Student: The target is an IPExxxVDY family protein from Flavobacterium: MCTLQILNRTNNGLLFFCQHSALYNLSFNNLTFNFDTTEFDRFRVYLNSIDSDYWEKEYENSIYEKKIPIPTLQNNFIILLNRYELEELKILVDFSHRARLLAPEEINYKMIYN

The starting design is a nanobody: QVQLVESGGGVVQPGRSLRLSCAASGFRFRVLNMGWYRQAPGKQRELVARIHIAYEIPNYADSVKGRFTISRDNSKNTMYLQMNSLKPEDTAVYYCAALELDSDLRLKLHWGQGTQVTVSS

The two are predicted to dock like this:
Amino acid sequence: MCTLQILNRTNNGLLFFCQHSALYNLSFNNLTFNFDTTEFDRFRVYLNSIDSDYWEKEYENSIYEKKIPIPTLQNNFIILLNRYELEELKILVDFSHRARLLAPEEINYKMIYN
Amino acid sequence: QVQLVESGGGVVQPGRSLRLSCAASGFRFRVLNMGWYRQAPGKQRELVARIHIAYEIPNYADSVKGRFTISRDNSKNTMYLQMNSLKPEDTAVYYCAALELDSDLRLKLHWGQGTQVTVSS
């Protein structure tokens, strides 16, 4: 049985940690990430370093509506966010004040004990 | 315009070390990763080492793991490849490369001119 620790929740996101696997699960809109501790730490640091004004100006004339690129570890995969999505994602990964342990029945997923 | 200039190549004996440098200019925040590729005569260019700028996570080809180290000097906008325990099969032209997200949000791979590394007994 994996005891899940909900670390944060937003309108479009959920961050939890599974102590058995030692992985952060970050769900945001249609995306799901599974990070080890190092990957999550680096992702959080990177998100907080992003200058939205710079990227919005740099890509103001591009055909894409969302102007803020979030790189992934895949060379051929870039996520595009708008300013509001980025701010929500930053809040989601900043979990120092919101961690609590969920009971298994509070989890919306198929994490079931036979 | 993105420019990459390699230096530090040369002729060395097996078991010795070299340190390659790549000075980068012409872009600041649009580079996603940087790396070193090599091409031996009659062979295709192959990845040696790469470092992701945002995540600071390096990746290495299996043939160089434990011998080569990629690093960056943020103050000089320079990337390095420390090559230890060199073998004759490391002989190649080494190219610095940068993956840029261009002004149209397309991925563009930039190359340097290359620096020769020769490992001979």

How does it sit?

Tutor: All three binding loops touch the target. With each chain numbered sequentially, rather than by an antibody scheme, CDR1's F29 and R30 lie against the target's helical Y54, W55 and E58. In CDR2, Y55 nestles between target R42, F43 and the P71–L73 loop. In CDR3, L101 and L105 meet target Y59. Every structure and binding effect here is a computational prediction, not a measurement.

Student: What is your verdict on Y55F with S103P: a help, a hindrance, or neither?

Tutor: A predicted hindrance, so the start remains the incumbent, our best design so far. Binder Y55 hydrogen-bonds to the backbone of target P71, while S103 only grazes the target. The variant has no reliable pose. Losing the tyrosine hydroxyl may matter, but so may stiffening CDR3 with proline.

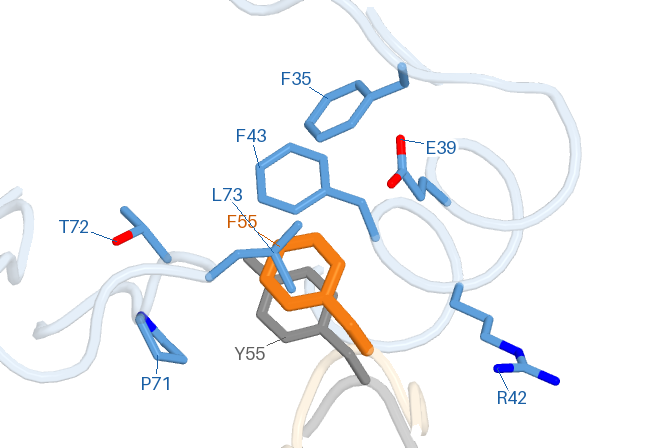
Y55F near target R42, F43 and P71, with the old side chain gray, the new one orange and target residues blue. Here and below, any dashes link polar atoms that lie close in one sampled model; the description keeps to bonds found in a majority of the models.

Student: Give me a call on R30Q, S103P and L107A: keep, cut, or indifferent?

Tutor: Indifferent; predicted binding is flat, and the incumbent stays. Binder position 30 trades a salt bridge with target E58 for hydrogen bonds to Y46 and Y59 and contact with P69 and P71, perhaps an even exchange. The other two positions contribute little contact before or after.

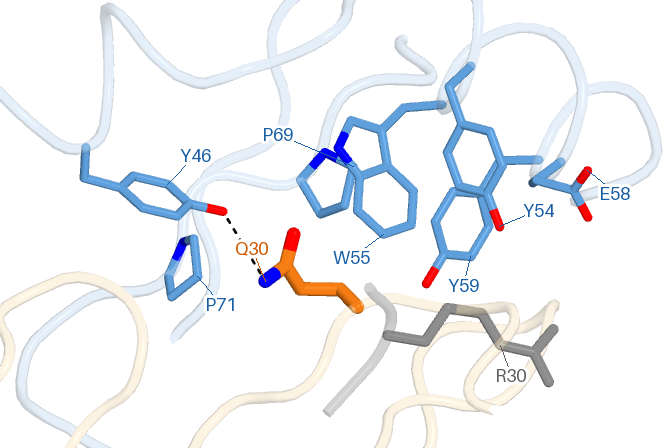
R30Q among target Y46, W55, E58 and Y59.

Student: Briefly, what is the binding consequence of D102A with S103F?

Tutor: A predicted decline. Binder D102 bonds to target Y59 through its backbone, which alanine could also do, and S103 is peripheral. With no dependable pose for the variant, the contacts don't explain the loss.

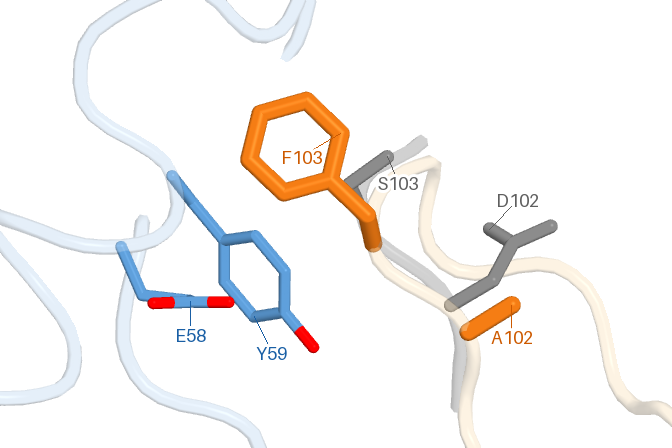
D102A and S103F beside target E58 and Y59.

Student: Do R30F, L99N and S103G help, hinder, or neither?

Tutor: They help in the prediction, and this becomes the incumbent. Binder F30 gives up arginine's salt bridge but settles against target Y46, W55, Y59, P69 and P71, a ring-rich patch that plausibly suits an aromatic side chain. Binder N99 loses leucine's contact with target N75, and binder G103 stays marginal. F30 is the tempting explanation, but the three arrive together.

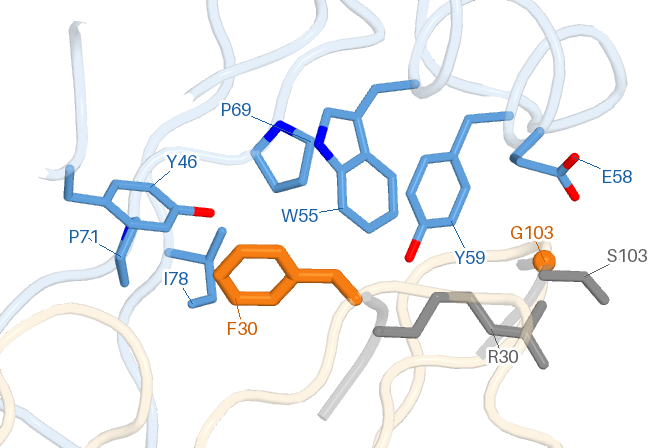
R30F and S103G with target Y46, W55, Y59, P69 and P71.

Student: Keep, cut, or indifferent on F30V with A54R?

Tutor: Cut; predicted binding worsens sharply, and no clear pose emerges. Binder F30 and A54 both touch target Y46 and P71 in the incumbent. Valine may underfill that patch, arginine may crowd it, or both.

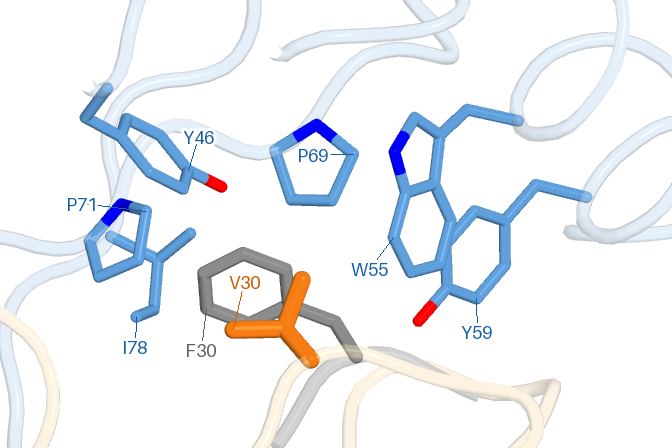
F30V against target Y46, W55, Y59 and P71.

Student: Sum up the effect of N33D, I57F and D102E.

Tutor: Essentially none is predicted, so they are left behind. Binder F57 extends a glancing contact into packing against target T38, E39, R42 and L73, but binder D33 loses the hydrogen bond to target N75. These may cancel. Binder position 102 only brushes target Y59 either way.

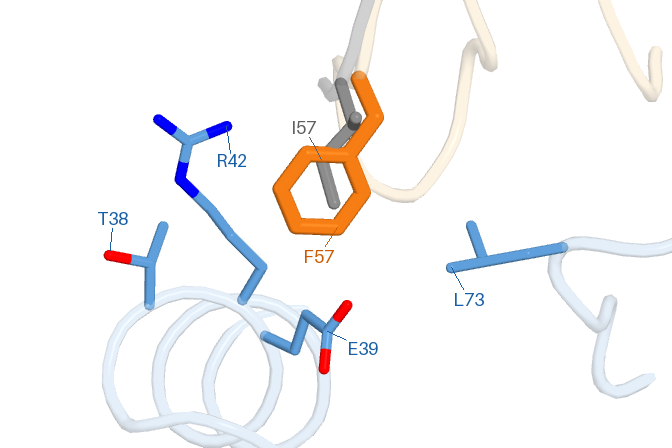
I57F beside target T38, E39, R42 and L73.

Student: Your verdict on F30R, N33S and G103P?

Tutor: A predicted hindrance, with no trustworthy pose. The binder gives up its ring against target W55 and the asparagine that bonds to target N75, while proline restricts a flexible spot. Any of these could contribute.

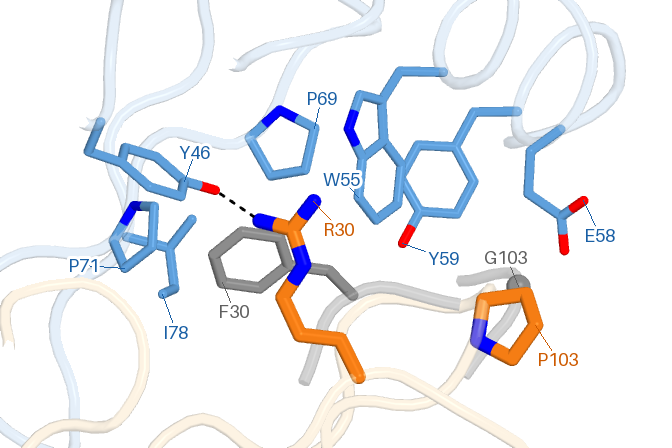
F30R and G103P with target Y46, W55, E58 and Y59.

Student: What is your call on R28D, Y55N and D104E?

Tutor: Cut; expected binding is far worse, and the pose is uncertain. Binder R28 forms a salt bridge with target E58, which aspartate would probably repel. Asparagine is likely too short to replace binder Y55 against target F43 and P71. Binder D104 has little contact to lose.

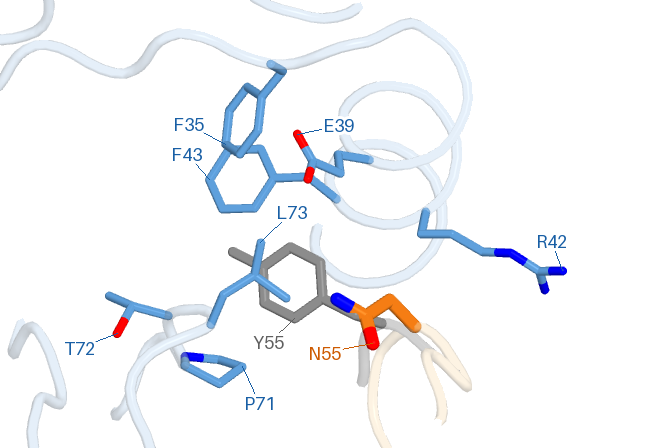
Y55N, laid onto the incumbent's pose, near target R42, F43 and P71.

Student: What follows from F29Y with H52N?

Tutor: A predicted improvement, and a new incumbent. Binder Y29 touches target E58 and Y59 just as phenylalanine does. Binder N52 hydrogen-bonds to the backbone of target T72, which histidine only skims in the previous incumbent. The compact amide may fit that loop better, though binder L101 loses its backbone bond to target Y59.

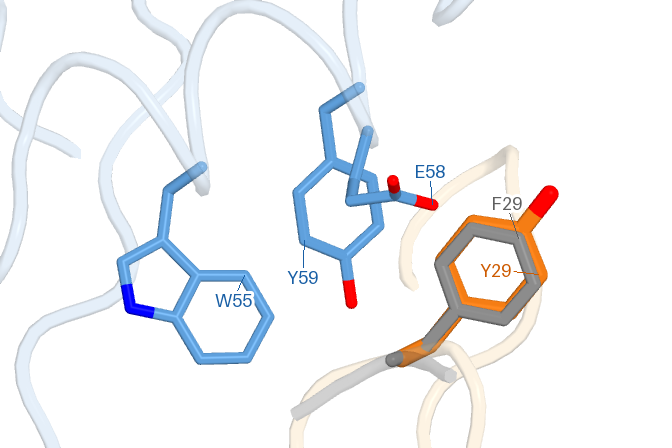
F29Y beside target W55, E58 and Y59.

Student: Is A54M with D104Y a help, a hindrance, or neither?

Tutor: A predicted hindrance. Binder M54 adds contact with target F43, but its neighbor Y55 loses its hold on target F43 and P71, hydrogen bond included. Methionine may be displacing a more useful residue. Binder position 104 stays at the fringe.

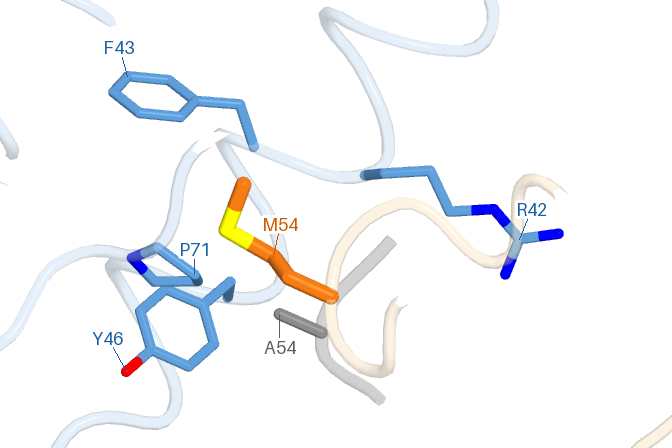
A54M among target R42, F43, Y46 and P71.

Student: Keep, cut, or indifferent on F30Y with G103A?

Tutor: Indifferent; modelled binding is level, so the incumbent stands. Binder Y30 still meets target Y46, W55 and P69, suggesting that either ring serves. Binder A103, like glycine, hardly reaches the target.

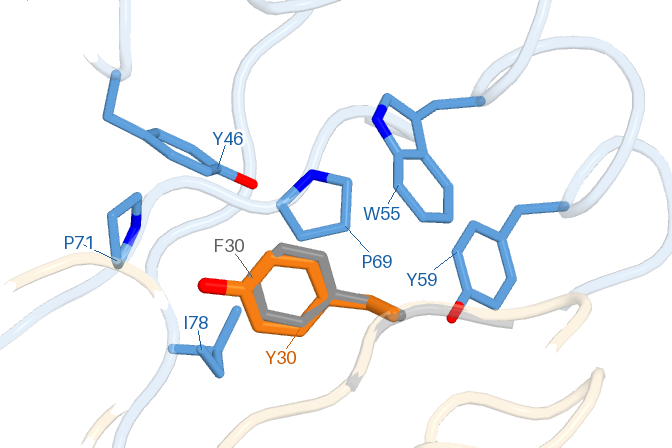
F30Y against target Y46, W55, P69 and I78.

Student: Briefly describe the consequence of D104P with L107N.

Tutor: A steep predicted decline, without a convincing pose. Binder D104 only skims the target's N61–Y64 stretch, and binder L107 its N75 and N76, so direct contacts don't explain this. The mutations might disturb the shape of CDR3.

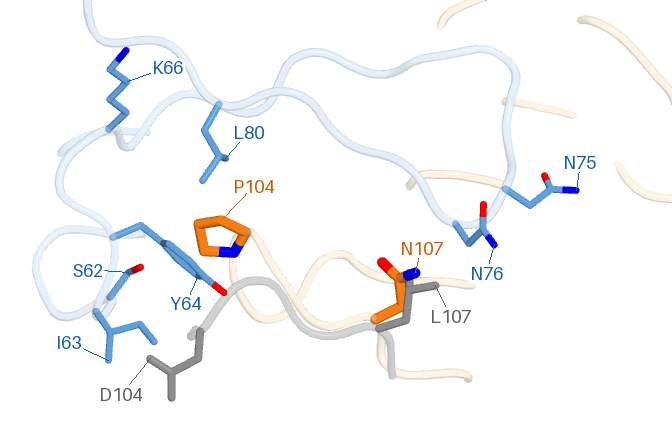
D104P and L107N, laid onto the incumbent's pose, near target S62, Y64, N75 and N76.

Student: Your verdict on D102E with L105I?

Tutor: A predicted help, and both carry forward. Binder I105 keeps target Y59 and Y64 while exchanging L80 for S62; binder E102 still only brushes target Y59. Elsewhere, binder L32, N52 and Y55 gain contact with target P71, L73 and E39, respectively. The benefit may come from resettling the whole interface, and neither mutation can claim it alone.

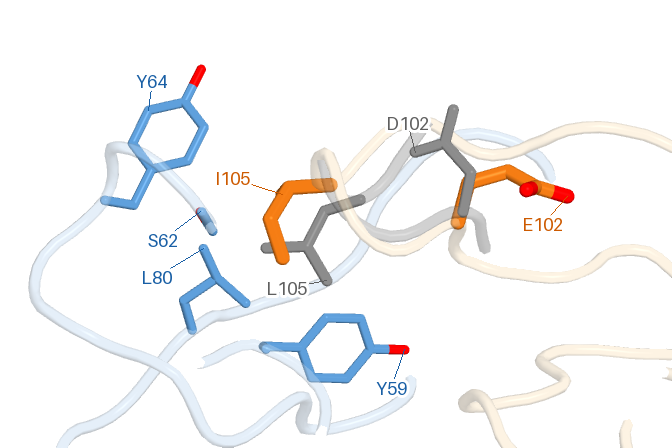
D102E and L105I with target Y59, S62, Y64 and L80.

Student: Give me a call on Y29F with G103S.

Tutor: Indifferent; computed binding is about the same, and the incumbent holds. Binder F29 keeps target E58 and Y59, and binder S103 remains peripheral. Neither the hydroxyl at 29 nor glycine at 103 seems essential, which hints that their companion mutations matter more in the earlier gains.

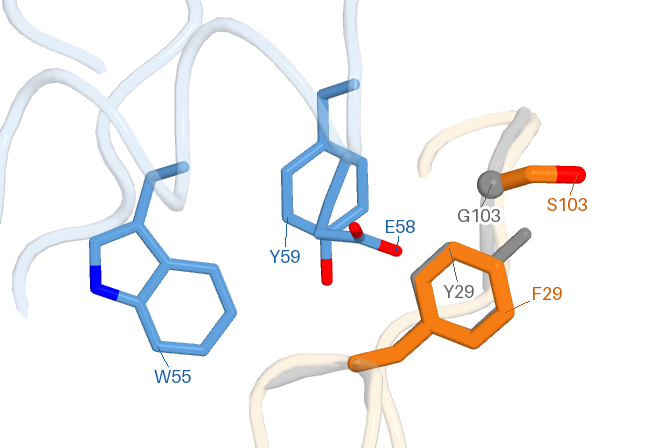
Y29F and G103S with target W55, E58 and Y59.

Student: Sum up the effect of L32V, N33S and Y55N.

Tutor: A large predicted decline, with no settled pose. Binder L32 rests on target P71, N75 and I78, binder N33 bonds to target N75, and binder Y55 spans from target F35 to the P71–L73 loop. All three side chains shrink, and probably reach those partners less well.

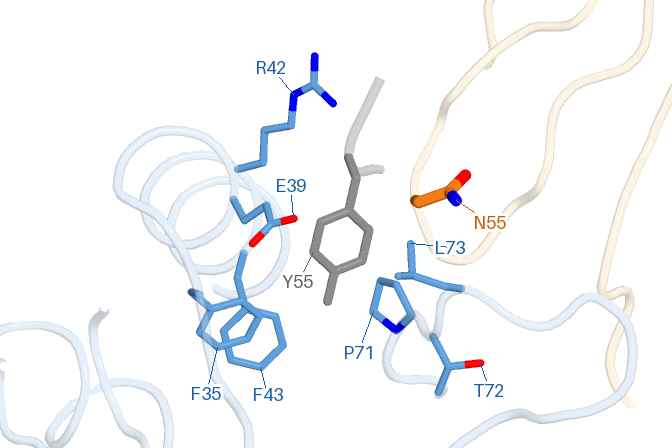
Y55N among target F35, E39, F43, P71 and L73.

Student: Do N52Y and N99L help, hinder, or neither?

Tutor: They hinder greatly in the prediction. Binder Y52 swaps the bond to target T72's backbone for bonds to L73 and N75. Binder N99, which in the incumbent now hydrogen-bonds to both the backbone and side chain of target N75, becomes a leucine that merely rests there. Binder Y55 also loses target F35 and E39. The new bonds apparently cannot replace the old arrangement.

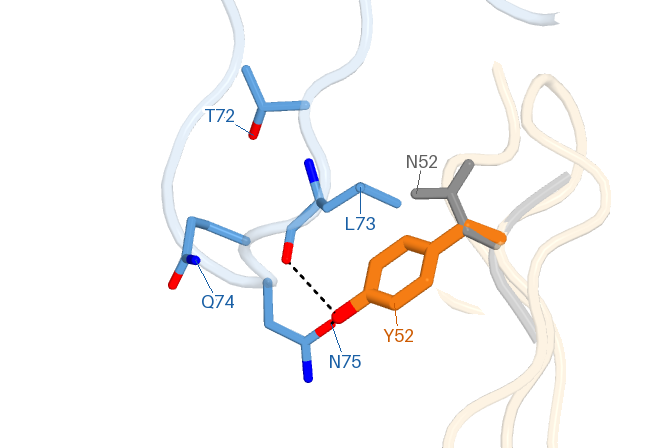
N52Y beside target T72, L73, Q74 and N75.

Student: Keep, cut, or indifferent on L32F with Y55F?

Tutor: Cut; predicted binding is much worse. Binder F55 retains most of its neighbors but loses both the packing and the hydrogen bond with target P71. Binder F32 loses that proline too. Both designs containing Y55F suffer, which points toward the hydroxyl, although neither isolates it.

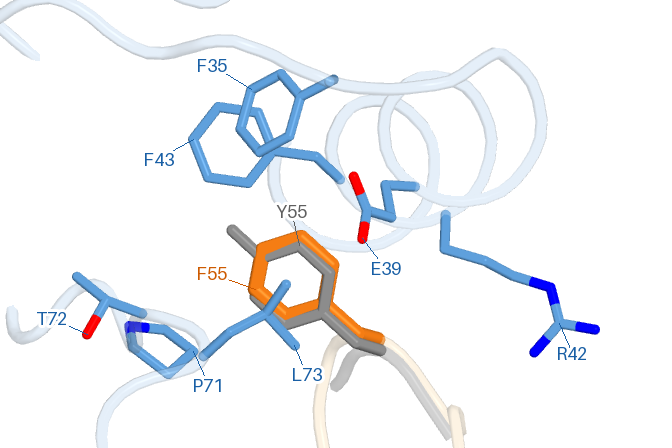
Y55F among target F35, F43, P71, T72 and L73.

Student: What follows from N52S, E102L and I105K?

Tutor: A severe predicted decline, with no reliable pose. Serine may fall short of the target T72 backbone that binder N52 reaches, and lysine brings a charge where binder I105 lies against target Y59 and Y64. Binder E102 has little contact, but its share cannot be separated.

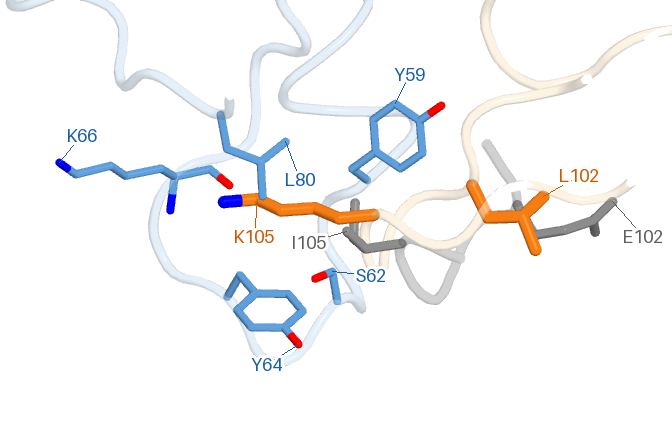
E102L and I105K, laid onto the incumbent's pose, near target Y59, S62, Y64 and K66.

Student: Which design comes out best overall?

Tutor: The incumbent carrying F29Y, R30F, H52N, L99N, D102E, S103G and L105I. Its interface is confidently modelled, and its predicted binding is far better than the start's. Its sequence is: QVQLVESGGGVVQPGRSLRLSCAASGFRYFVLNMGWYRQAPGKQRELVARINIAYEIPNYADSVKGRFTISRDNSKNTMYLQMNSLKPEDTAVYYCAANELEGDIRLKLHWGQGTQVTVSS

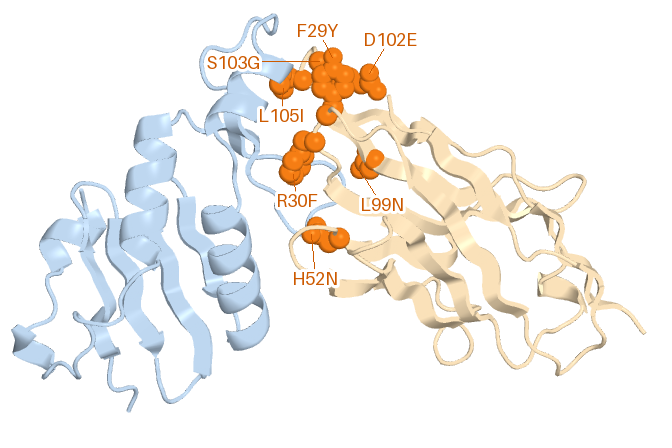
The whole final complex, with the target pale blue, the binder pale orange and side chains that differ from the start as orange spheres.

Student: So what does this target want from a binder?

Tutor: The predictions favor two aromatic anchors. One is phenylalanine or tyrosine at binder position 30, against target Y46, W55 and P69. The other is tyrosine at binder position 55, lying against target F43 and bonding to the backbone of P71.

Around them, they favor asparagines at binder positions 33, 52 and 99 to hydrogen-bond with the target's T72–N75 loop, either ring at 29, and aliphatic side chains at 32, 101 and 105. Binder R28 and E56 supply charges opposite target E58 and R42.

The predictions disfavor designs that shrink either anchor, remove the hydroxyl at binder position 55, add bulk at 32, 52 or 54, put lysine at 105, or combine proline at 104 with asparagine at 107. Because every design changes several residues, each single-position preference remains an inference.